Client: The target is L-dopachrome isomerase from Echinacea: MPLIVINTNIQKSLIPEGFLKGFTKVYSEAVGREEKAINCSLFSGVEMIKNGTDDPACVITIQHTISQDTDGRRATNKILLDYMQTQLKLTDDIMTRFNVVFLTPGRDEIGTSTGLLCDKK

The starting nanobody is: DVQLVESGGGLVQAGGSLRLSCAASGFTFSKYNMYWGRQAPGKGREWVSGITWKGTLTAYASSVKGRFTISRDNAKNTLYLQMNNLKPEDTALYYCAKWSVGDDGSAYWGQGTQVTVSS

What is the site like?

Consultant: It is mostly helical, spanning parts of target K25 to G32 and I66 to D92. Acidic E29, D69 and D71 accompany nonpolar V26, A30, A75 and I79. Every structure and outcome here is a computed prediction, untested by experiment.

Client: Suppose the binder gets N33S in CDR1 and V101Y in CDR3. What happens to binding?

Consultant: Predicted binding decreases. Neither this design nor the start docks reliably, so contacts cannot say why.

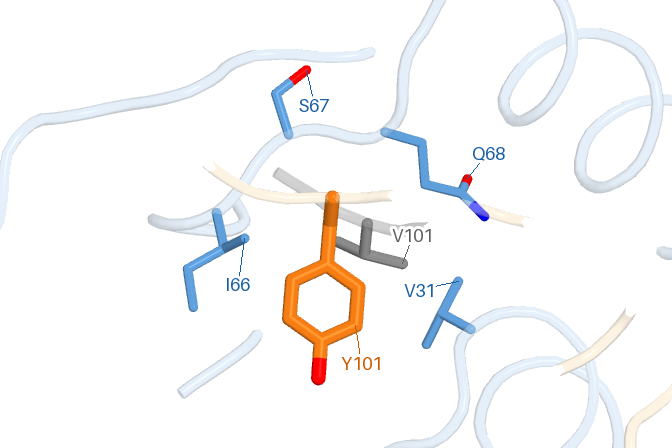
V101Y is shown with the old side chain gray, the new one orange, and target V31, I66, S67 and Q68 blue. Only one of the repeated predictions is pictured each time, with dashes for its possible hydrogen bonds; a bond that most other predictions lack is treated as absent in the text.

Client: Is the design with L57W in CDR2 and W99K in CDR3 stronger or weaker than the running best?

Consultant: Weaker, by prediction. Its placement is also uncertain, and neither change can be blamed alone.

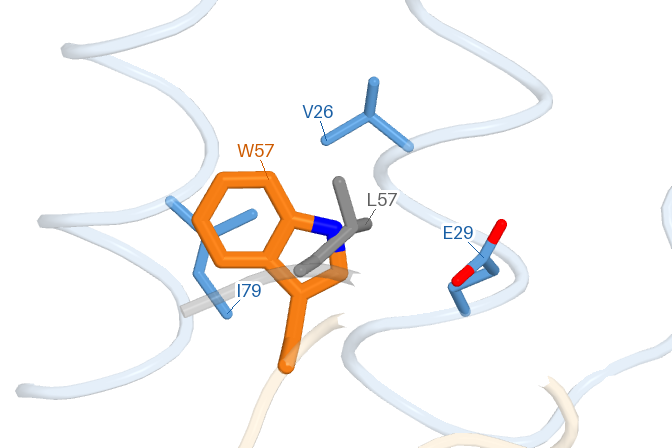
L57W appears beside target V26, E29 and I79.

Client: Do Y35F in CDR1 and S100I in CDR3 damage binding?

Consultant: They do; modelled binding suffers. Each removes a hydroxyl, but without a dependable pose I cannot tell whether that matters.

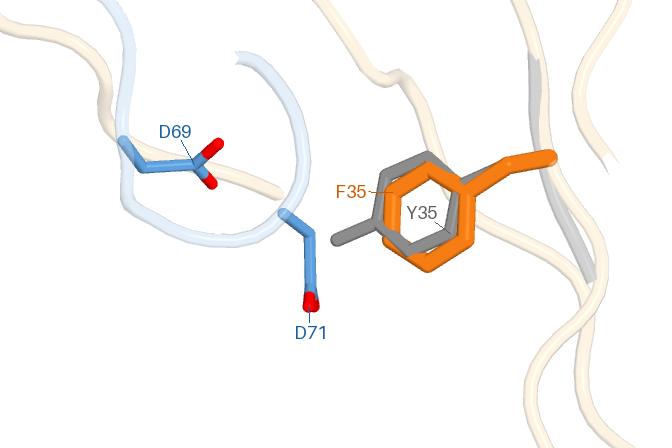
Y35F is drawn with target D69 and D71.

Client: Would you classify binding with L57Q as increased, decreased or unchanged?

Consultant: Decreased, as computed. A polar amide replaces leucine, and there is still no trustworthy interface to interpret. The start remains the running best.

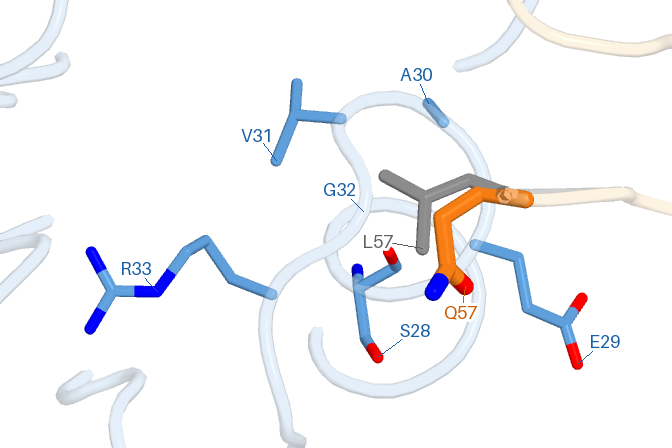
L57Q is shown near target S28 through R33, with the old binder laid onto the new pose.

Client: True or false: L57Y boosts affinity.

Consultant: True, predicted affinity goes up, making this the running best. The binder now has a credible pose, with Y57 against target V26, E29 and I79. Its ring plausibly covers that partly nonpolar patch better than leucine or glutamine can.

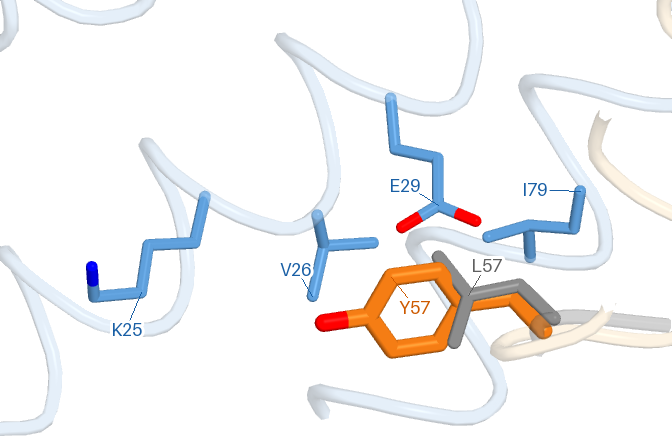
L57Y appears with target K25, V26, E29 and I79.

Client: Can W99H with D103E, both in CDR3, be regarded as beneficial?

Consultant: Yes, the pair is predicted to help, and both carry forward. W99 rests on target G72, A75 and I79, whereas the smaller, more polar H99 hydrogen-bonds to target D69. Residue 103 only grazes the target either way. Binder W53 also gains a bond to the backbone of target E29, while binder Y35 loses one to target D71. Neither change earns sole credit.

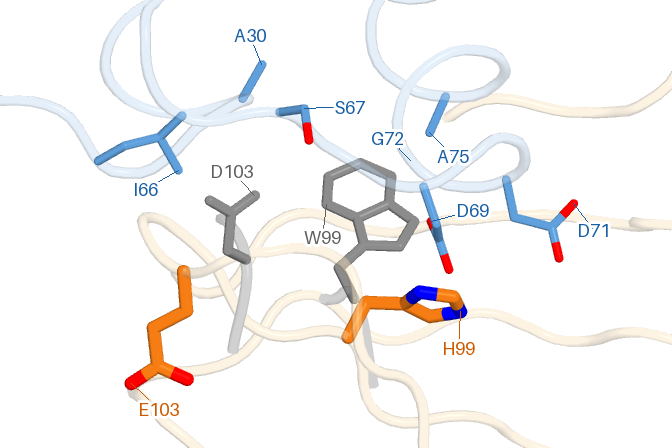
W99H and D103E are shown among target I66, S67, D69, G72 and A75.

Client: What happens if T52K and W53K go into CDR2?

Consultant: Predicted binding decreases sharply. T52 and W53 both touch and hydrogen-bond to target E29; with lysines, no reliable pose remains. Opposite charge apparently cannot replace that close fit.

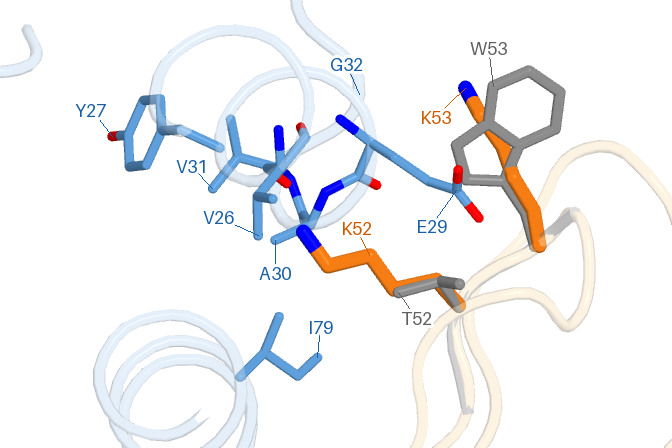
T52K and W53K are laid onto the earlier design's pose near target V26, E29, A30 and I79.

Client: Does A107S in CDR3 make a stronger or weaker binder?

Consultant: Much stronger in the model, and it becomes the running best. Alanine merely brushes target D69, while serine bonds to it through both backbone and side chain. Binder G105 adds a backbone bond to that same aspartate, and binder R45 a salt bridge to target D71. The small hydroxyl probably anchors the loop against this acidic stretch.

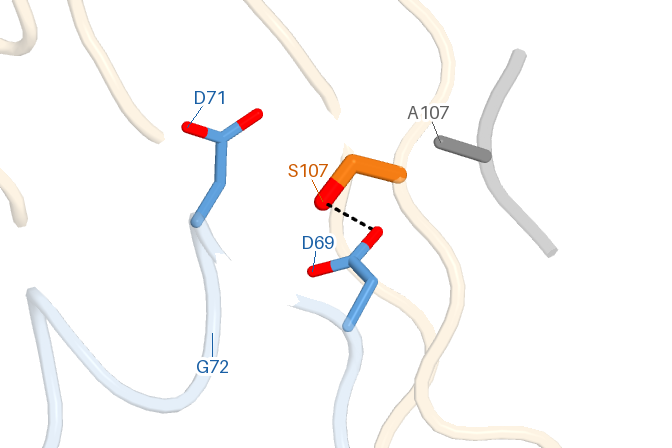
A107S is drawn beside target D69, D71 and G72.

Client: Assess whether G55N in CDR2 and S106H in CDR3 damage binding.

Consultant: They do; predicted binding suffers badly. Before and after, they only skim target E29 and D69, respectively. Elsewhere, binder W53 loses its backbone partner at target E29, and binder Y35 leaves target A75, so the harm may come indirectly through loop shape.

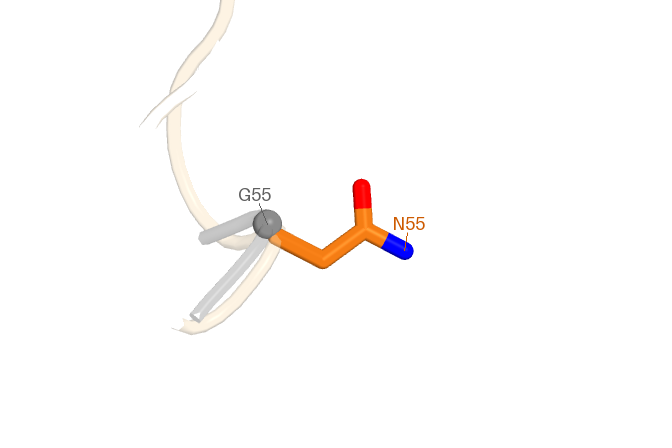
G55N is shown with no target residue close enough to draw.

Client: How would you classify the effect of N33G?

Consultant: Greatly decreased binding is expected. N33 hydrogen-bonds to the backbone of target A30, and glycine leaves the binder without a convincing placement. Losing that amide, perhaps along with loop rigidity, is the likely cause.

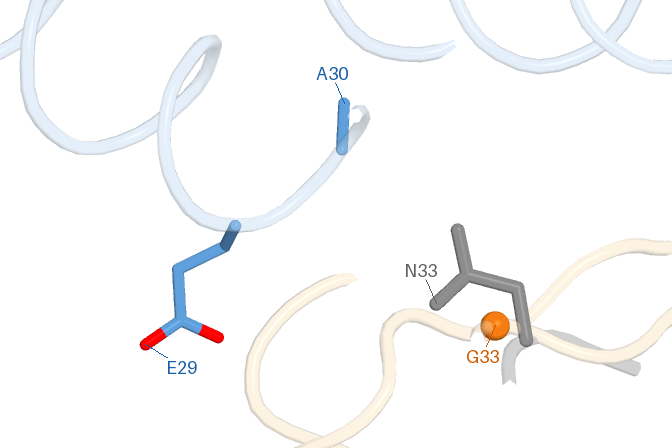
N33G appears with target E29 and A30.

Client: True or false: Y35R with Y57T raises affinity.

Consultant: False; computed affinity falls steeply. Y35 lies against target D71, G72 and A75, and Y57 against target V26, E29 and I79. With both rings gone the pose becomes uncertain, though their separate costs are unknown.

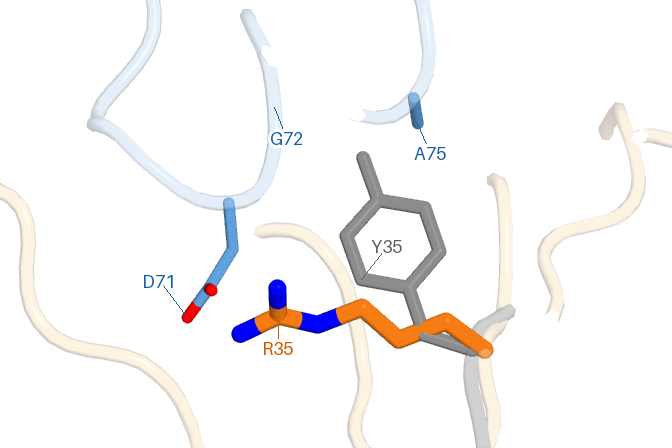
Y35R is laid onto the earlier design's pose beside target D71, G72 and A75.

Client: Is Y57R with G102M in CDR3 beneficial?

Consultant: No, it is predicted to be very detrimental. R57 keeps contact with target V26 and I79 but not E29, which also loses hydrogen bonds from binder T52, W53 and T56. M102 leans on target G32 and R33, giving up glycine's backbone bond to target V31. The disrupted bonding probably outweighs the new contacts.

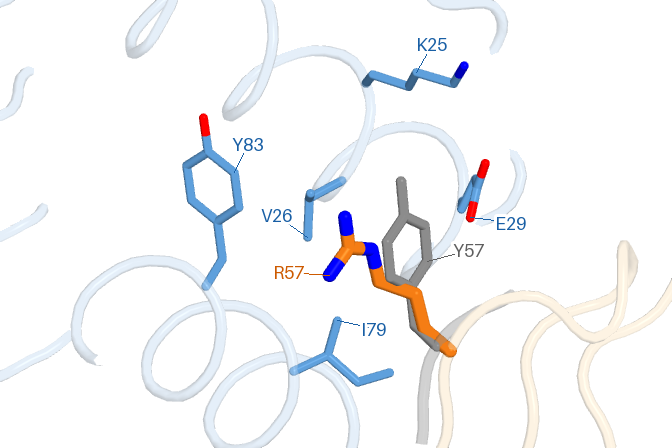
Y57R is shown with target K25, V26, E29, I79 and Y83.

Client: What happens to binding with W53H alone?

Consultant: It decreases greatly in the prediction. Histidine still touches target E29 but loses tryptophan's hydrogen bond to its backbone. The larger indole may be needed to position the donor.

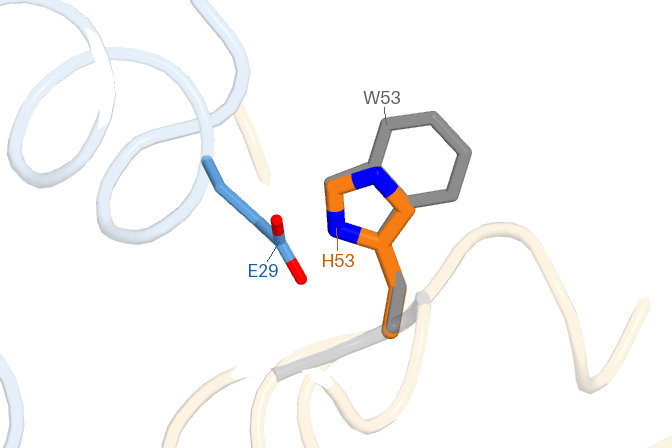
W53H is drawn next to target E29.

Client: Is the design with Y35S and, in CDR2, T56S stronger or weaker?

Consultant: Stronger, as modelled, so it is the new running best. S35 gives up tyrosine's packing and just grazes target A75, while S56 keeps both of threonine's bonds to target E29. Binder Y57, A59 and H99 gain contacts with target K25, D82 and D71, respectively, although binder R45 loses its salt bridge. Less bulk may let the surfaces settle together differently.

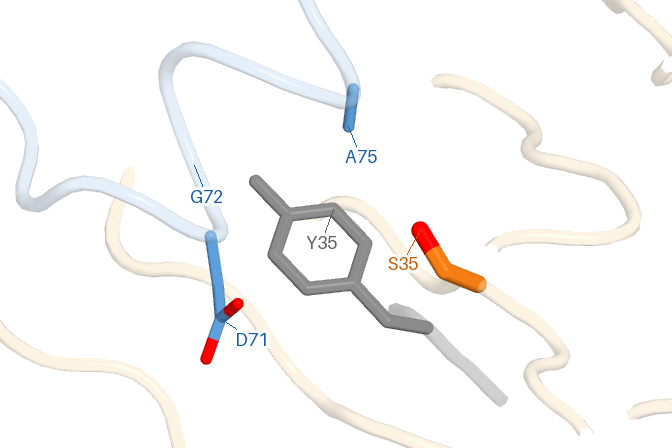
Y35S appears beside target D71, G72 and A75.

Client: Do G102E and S106V damage binding?

Consultant: They do; computed binding suffers heavily, and the pose is no longer dependable. S106 hardly reaches target D69, whereas G102 bonds backbone to backbone with target V31. That makes losing glycine the likelier culprit, though it is not isolated.

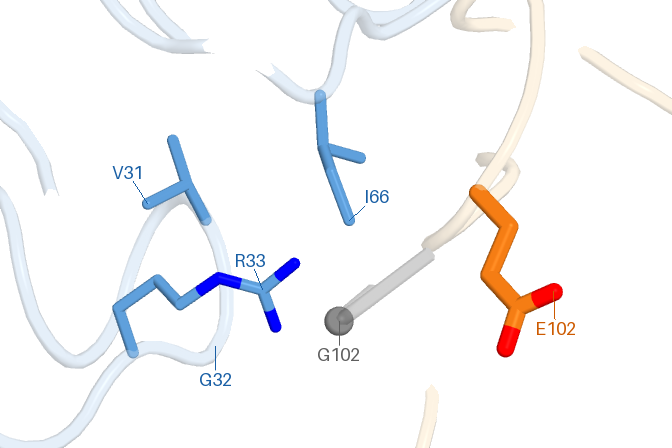
G102E is laid onto the earlier design's pose near target V31, G32, R33 and I66.

Client: Is binding increased, decreased or unchanged by S100T in CDR3?

Consultant: Essentially unchanged, by prediction, so the running best keeps serine. Either residue scarcely meets target Q68. Binder W47 gains contact with target A75 while binder G105 loses its bond to target D69, perhaps an even trade.

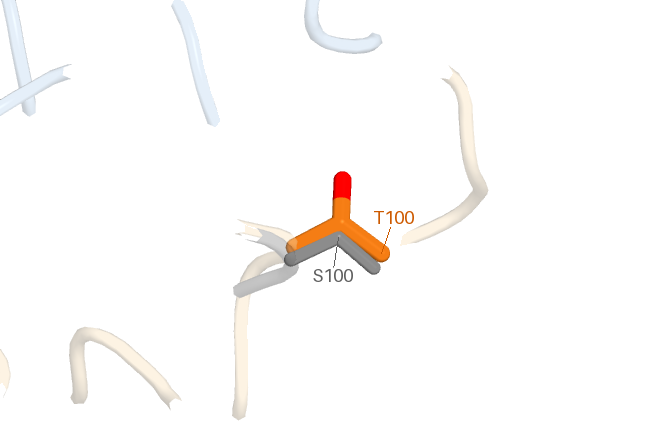
S100T is shown without any target residue in drawing range.

Client: True or false: H99T with S107Q boosts affinity.

Consultant: False; predicted affinity drops a long way. T99 loses histidine's packing against target D71 and G72, Q107 loses serine's bonds to target D69, and the binder shifts. Glutamine may be too long for this spot.

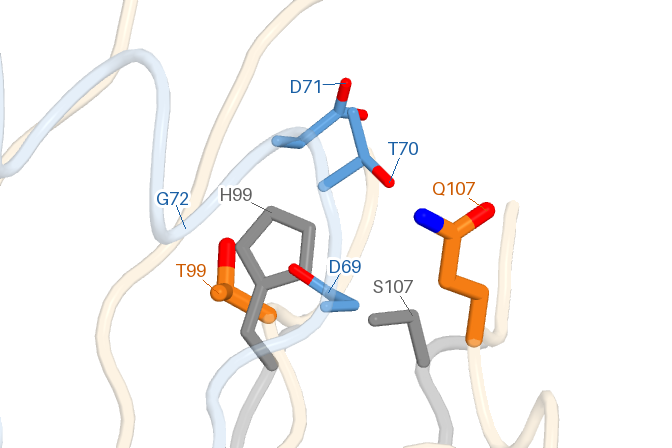
S107Q and H99T appear near target D69 through G72, with the old binder laid onto the new pose.

Client: Can N33Y with S56H be regarded as beneficial?

Consultant: No, the model finds it highly detrimental. Y33 trades asparagine's bond to target A30 for one to target A75, plus packing. H56 keeps a side-chain bond to target E29 but loses the backbone one. Binder G102 and D104 also lose bonds to the target backbone, suggesting that the added bulk displaces CDR3.

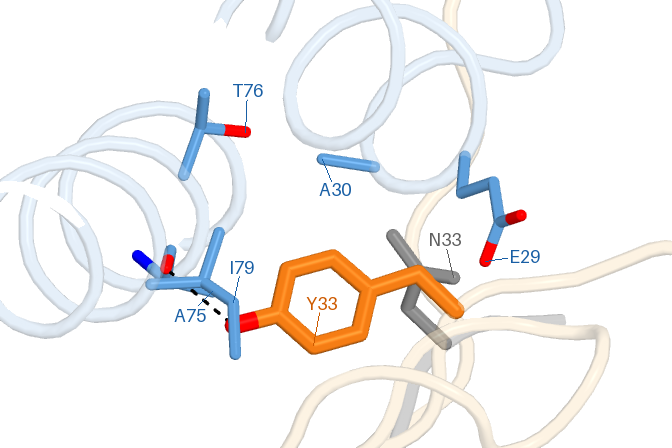
N33Y is drawn with target E29, A30, A75, T76 and I79.

Client: Which design is best overall?

Consultant: The one carrying Y35S, T56S, L57Y, W99H, D103E and A107S. It has a confidently modelled interface and is predicted to bind far better than the start. Its sequence is: DVQLVESGGGLVQAGGSLRLSCAASGFTFSKYNMSWGRQAPGKGREWVSGITWKGSYTAYASSVKGRFTISRDNAKNTLYLQMNNLKPEDTALYYCAKHSVGEDGSSYWGQGTQVTVSS

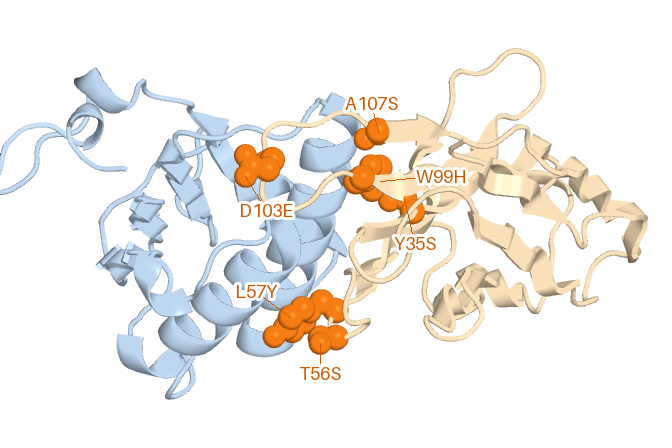
The final complex shows the target pale blue, the binder pale orange, and side chains that differ from the start as orange spheres.

Client: What does this target want from a binder?

Consultant: The predictions favor neutral hydrogen-bond donors fitted around its acidic residues. Binder T52, W53 and S56 surround target E29, with tyrosine at 57 covering target V26 and I79. At the other acidic patch, serine at binder 107 and the backbone of G105 hold target D69, while binder H99 and framework W109 meet target D71. Single changes support N33, W53, Y57 and S107 most directly.

They also favor keeping asparagine at 33 and probably glycine at 102, which bond to the target backbone, while position 35 can be small. They disfavor lysines at 52 and 53 together and, judging from paired changes, extra bulk at 55, 56, 102 and 106 or a long side chain at 107. New packing seems a poor trade when it costs several of these hydrogen bonds.